A methionine on a helix of the target, an EthD domain-containing protein from Trichoderma, lies in the middle of the binding site, with hydrophobic neighbours around it and charged residues at the rim. The binder is a helical minibinder of 66 residues. Every structure and every effect on binding described here is a computational prediction, not a measurement.

Target sequence: MASNVTVLYNQPAEGEYFNMDYYISTHMPLVNKQWGPFGLKSWQVIKFGPDAAFYGGVLMTWEKPEDAVNIMTAEVSKPVFEDVPNFTNLKPILLPSSILSSWEQ

Starting binder: SLLAEAKKLLSELRGMSIPDAFEKFFDLSMDYFLNGKEPTEESKEIDRTIKQAAEELLEMIRKANQ

That methionine is Met72, and the binder's second helix covers it with Phe22, Phe25, Phe26 and Ser29. Further along this helix, Met30, Phe33 and Leu34 gather around target Phe81, while Leu57 and Leu58 of the third helix rest on target Val69. All mutations are in the binder, each mutant being built on the best design so far.

The first mutant carries K37H, and in silico its affinity is on par with the starting design. Lys37, in a loop, forms a salt bridge with target Glu75, whereas histidine finds no lasting partner. This bridge seems to be worth little, as is common for ion pairs exposed to water. Lys37 stays.

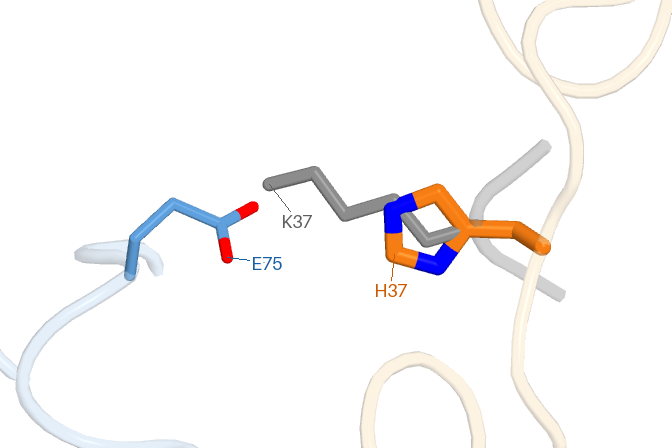
K37H beside target Glu75, with the old side chain gray, the new one orange and the target blue. In every panel, a dashed line is a polar contact in that particular model; the discussion ignores those that don't recur across predictions.

The L58F mutant is predicted to be a worse binder than the starting design. Leu58 lies against target Glu66 and Val69, but with phenylalanine the binder cannot be placed reliably. A rigid ring may fit this partly polar spot poorly, and it is not kept.

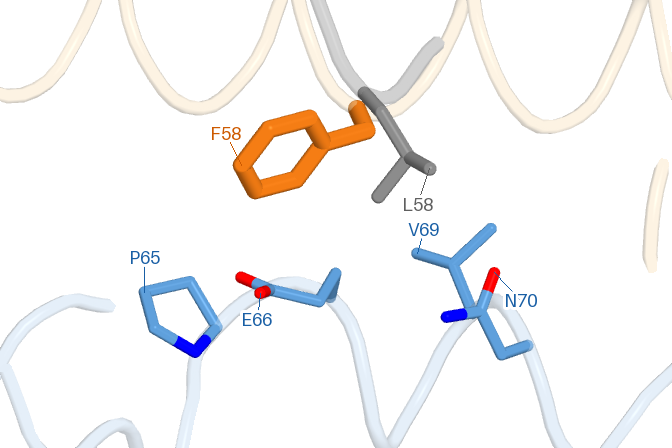
L58F with target Pro65, Glu66, Val69 and Asn70.

Combining F26L, F33D, L57A and I61R gives a far weaker computed hit. Before mutation, Phe26 and Phe33 both touch target Phe81, Leu57 meets target Val69, and Ile61 grazes target Pro65 and Val69. No dependable pose remains afterwards. Losing so much hydrophobic surface is a likely cause, though no single mutation can be blamed.

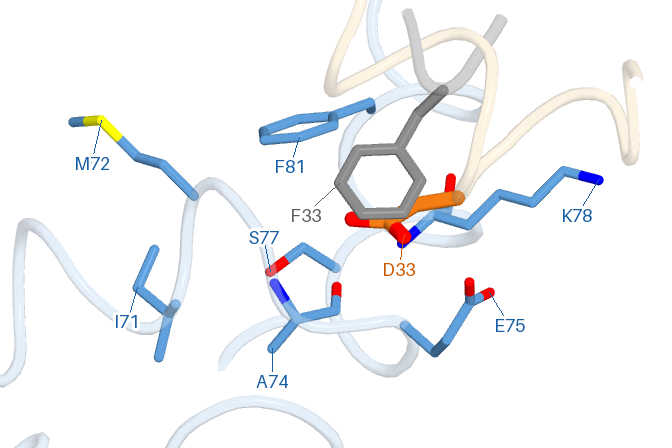
F33D, laid onto the earlier design's pose, near target Met72, Glu75, Lys78 and Phe81.

Following L58K, the binder is expected to hold the target far more tightly. Lysine keeps leucine's contacts with target Glu66 and Val69 and adds a hydrogen bond to target Asn70. Its hydrocarbon stem can plausibly stand in for leucine while its amine suits the polar rim. Elsewhere, binder Lys51 settles on target Thr73, and binder Met30 leaves target Val84. This becomes the best design so far.

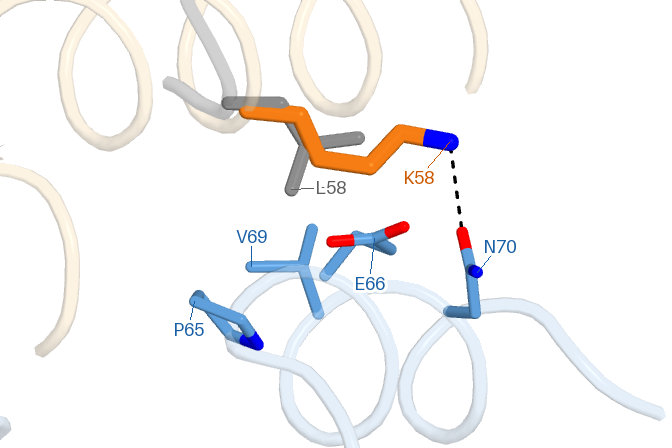
L58K with target Pro65, Glu66, Val69 and Asn70.

With K58R in place, the modelled binder engages the target less well. Arginine retains the positive charge, the contacts with target Glu66 and Val69, and the hydrogen bond to target Asn70, but no longer nestles against that asparagine. Shape apparently matters as well as charge, and Lys58 stays.

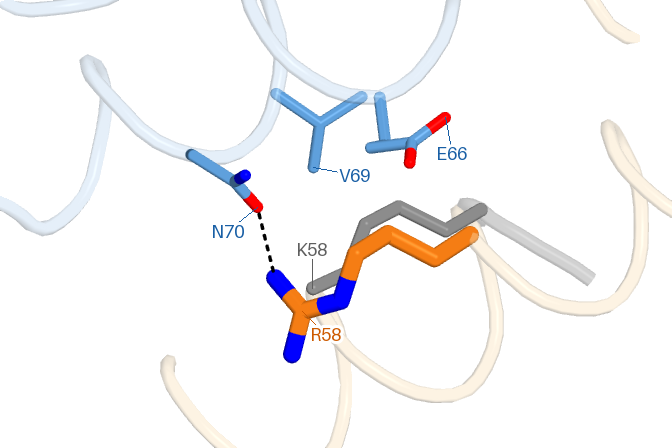
K58R with target Glu66, Val69 and Asn70.

The F33E mutant's computed affinity is level with the best design so far. Phe33 spreads across target Thr73, Ala74, Glu75, Lys78 and Phe81. Glutamate reaches only Phe81, and binder Lys51 also loses target Thr73. The contacts do not explain why so much can go at no evident cost. Phe33 is retained.

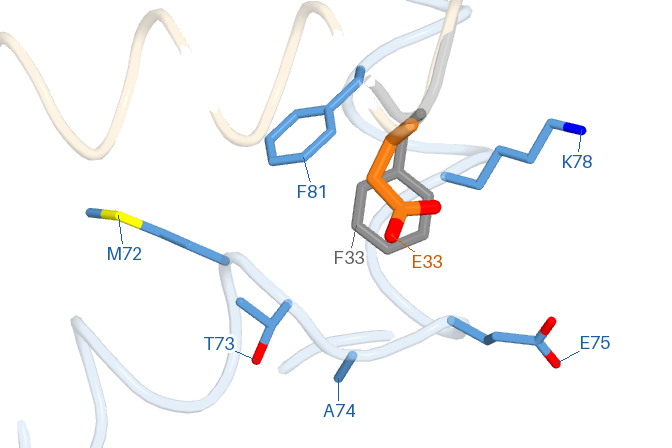
F33E among target Thr73, Ala74, Glu75, Lys78 and Phe81.

The mutant with E23Q, D47K, E55I and K58Q looks like a worse binder in the prediction. Gln23 trades a salt bridge with target Lys91 for hydrogen bonds to the target backbone, Lys47 newly pairs with target Glu75, and position 55 has no stable contact either way. Gln58 loses target Asn70, and the salt bridges of binder Asp27 and Lys37 disappear. Giving up Lys58 may outweigh any gains, but this mutant cannot separate the effects, and it is set aside.

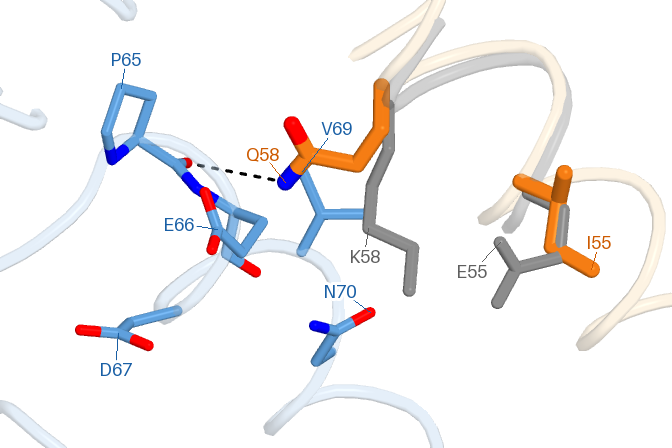
K58Q and E55I near target Glu66, Asp67, Val69 and Asn70.

L34R yields a weaker predicted hit than the best design so far. Leu34, on the second helix, touches target Phe81 and Glu82, while arginine keeps only Phe81. No salt bridge forms with Glu82, so in this setting arginine seems to surrender a contact without replacing it. Leu34 stays.

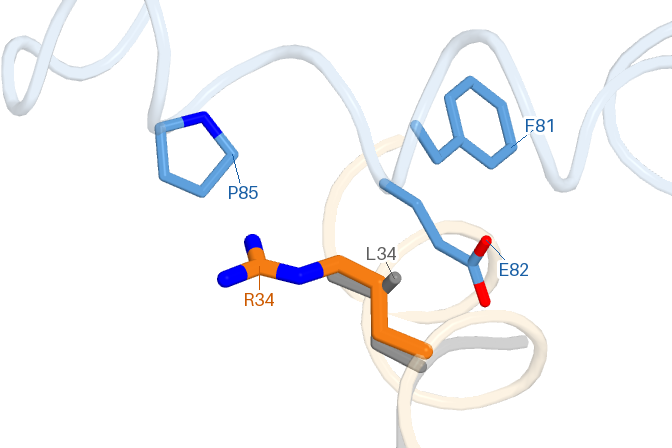
L34R with target Phe81, Glu82 and Pro85.

After F25Q, L34S, I50V and L57G, binding is expected to be far looser. The original side chains cover target Val69, Met72, Phe81 and Glu82 and brush Thr73, whereas the mutant has no trustworthy placement. Each replacement is smaller or more polar, and glycine tends to destabilize helices, so both the interface and the fold may suffer.

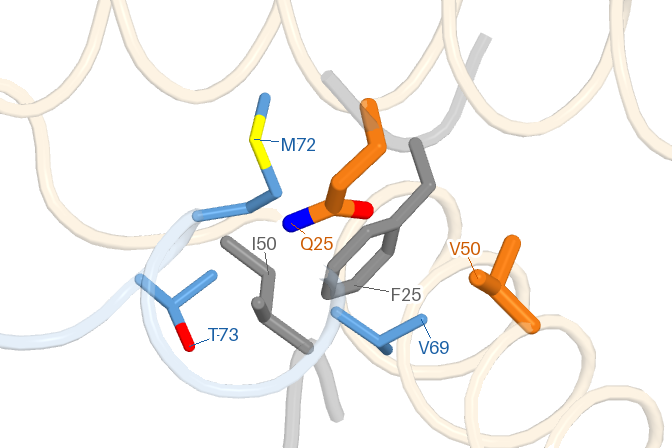
F25Q and I50V with target Val69, Met72 and Thr73.

With K58Y, predicted engagement is far worse than for the best design so far. Lysine's fit against target Glu66, Val69 and Asn70 gives way to an uncertain pose. Taken with the phenylalanine mutant, this suggests that position 58 tolerates aromatic rings poorly, even one able to form hydrogen bonds.

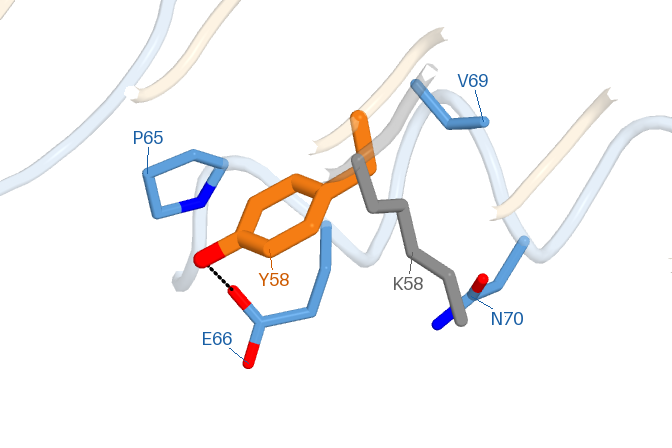
K58Y with target Pro65, Glu66, Val69 and Asn70.

In silico, E23Q alone improves affinity. Glu23, on the second helix, pairs with target Lys91, whereas glutamine forms hydrogen bonds to the backbone of target Pro92 and Leu94. An amide can both donate and accept hydrogen bonds, which probably suits the exposed edge of this strand. Gln23 is carried forward. Its earlier appearance in a losing combination shows how grouped mutations can hide a useful one.

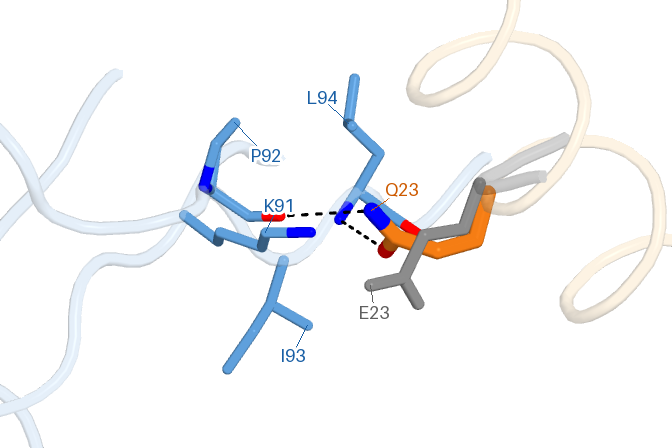
E23Q with target Lys91, Pro92, Ile93 and Leu94.

The Q23F mutant is modelled as a worse binder. Phenylalanine leans on target Leu94, but its ring cannot make glutamine's hydrogen bonds to the backbone. Hydrophobic contact appears to be a poor substitute here, and Gln23 stays.

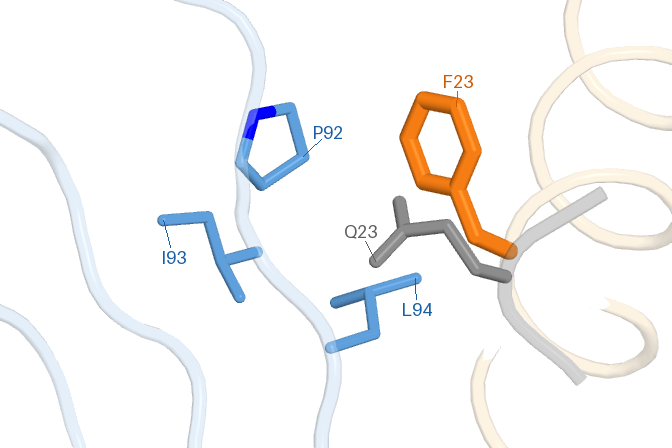
Q23F with target Pro92, Ile93 and Leu94.

Together, Q23G, M30I, K58I and N65E make a far weaker computed hit. Gly23 loses the backbone hydrogen bonds, Ile58 loses target Asn70, and Ile30 keeps target Phe81 but not Val84, which Met30 reaches in the best design so far. New contacts include a hydrogen bond from Glu65 to target Ser98 and a salt bridge from binder Arg62 to target Glu66. The losses at positions 23 and 58 probably dominate, although neither is isolated here.

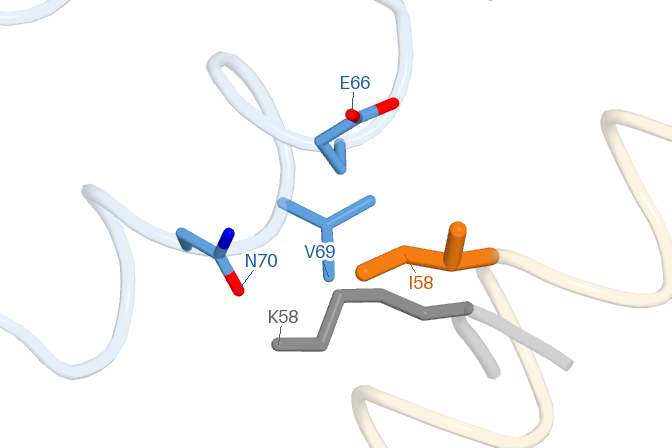
K58I with target Glu66, Val69 and Asn70.

Following I50A, the binder is predicted to bind less tightly. Both side chains only graze target Thr73. Elsewhere, binder Ser29 gains a hydrogen bond to the backbone of target Met72, and binder Leu34 slips off target Phe81. The contacts offer no clear explanation, though alanine may leave the binder's own helices less well supported. Ile50 stays.

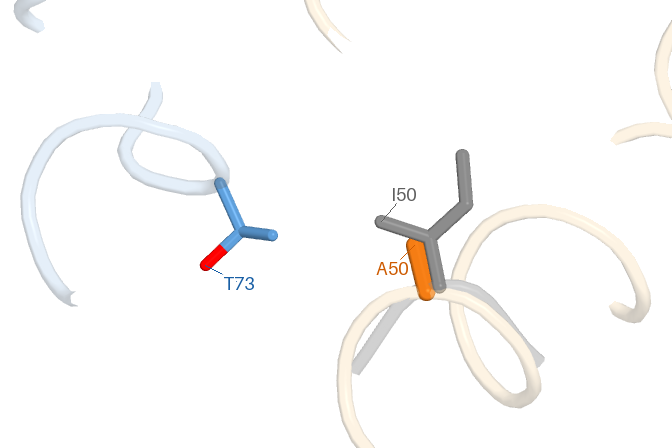
I50A beside target Thr73.

With F25L in place, the target is engaged better in the model. Phe25 touches target Val69 and Met72, while leucine touches only Met72. The gain is not evident from the contacts, but a smaller hydrophobic side chain may sit more comfortably in the crowd around the methionine. Leu25 is carried forward.

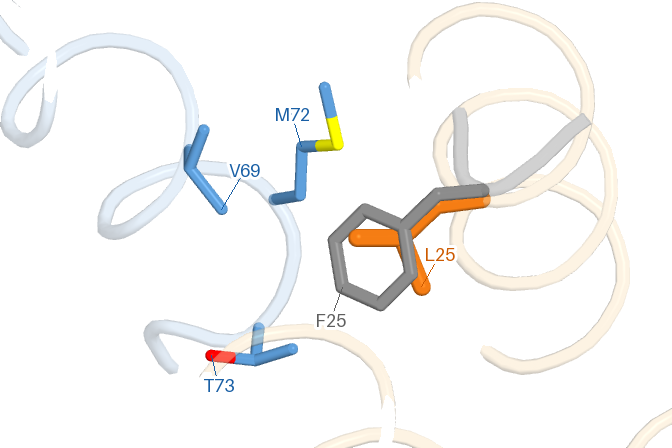
F25L with target Val69, Met72 and Thr73.

L34R, tried on this updated design, has a computed affinity on par with it. Here Leu34 touches only target Glu82, and arginine lies along target Phe81 and Pro85. Binder Phe33 gains a backbone hydrogen bond to target Lys78, while binder Met30 and Lys37 lose target Val84 and Glu75 respectively. Gains and losses may cancel, so Leu34 stays. The same mutation can evidently fare differently as its surroundings change.

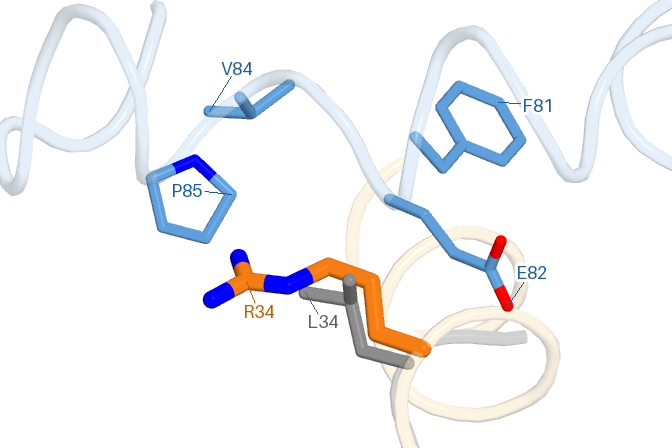
L34R with target Phe81, Glu82, Val84 and Pro85.

The mutant with L34R, G36V, D47L and I50L is predicted to be a better binder than the best design so far. Arg34 again exchanges target Glu82 for Phe81 and Pro85. Where Gly36 and Asp47 had no lasting contact, Val36 skims target Lys78 and Leu47 rests on target Thr73, which position 50 still only brushes. Binder Lys51 gains a hydrogen bond to the Thr73 backbone, and binder Phe33 gains target Ala74 and the backbone bond to Lys78. Binder Phe22 loses target Ala68, and the Lys37 salt bridge goes. Since L34R alone is neutral on this background, the other mutations presumably contribute, perhaps by covering Thr73 better, but none can be credited individually. All four are kept.

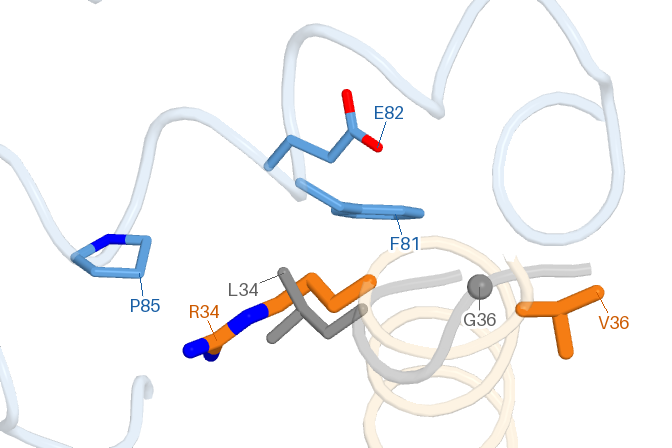
L34R and G36V with target Phe81, Glu82 and Pro85.

This mutant is the best overall and is predicted to bind far better than the starting design. It carries E23Q, F25L, L34R, G36V, D47L, I50L and L58K.

Final binder: SLLAEAKKLLSELRGMSIPDAFQKLFDLSMDYFRNVKEPTEESKEILRTLKQAAEELKEMIRKANQ

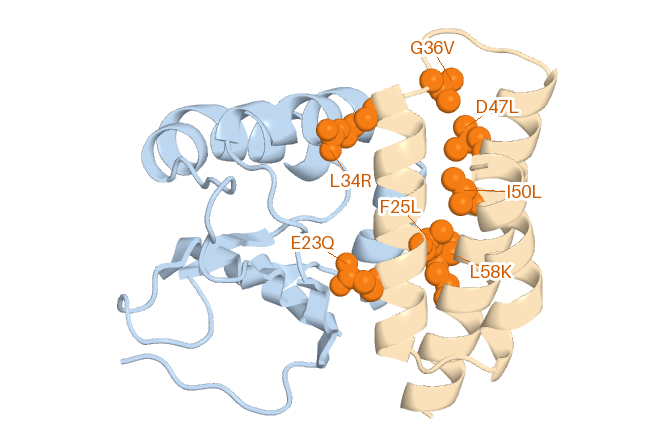
The whole final complex, with the target pale blue, the binder pale orange and the side chains that differ from the start as orange spheres.

The predictions favor a hydrophobic centre flanked by well-placed hydrogen bonds. Binder Phe22, Leu25 and Phe26 cover target Met72, binder Phe26, Met30 and Phe33 meet target Phe81, and binder Leu57 rests on target Val69. Bulk is not always needed, since leucine is preferred to phenylalanine at position 25 and position 33 tolerates glutamate. On the flanks, the clearest preferences are glutamine at binder position 23, for the backbone of target Pro92 and Leu94, and lysine at 58, for target Glu66, Val69 and Asn70. Binder position 50 does better with isoleucine than with alanine, while Arg34, Val36, Leu47 and Leu50 are favored only as a group, and the salt bridge to target Glu75 appears dispensable. The predictions argue against aromatic rings at binder positions 23 and 58, and against stripping several hydrophobic side chains from the interface at once.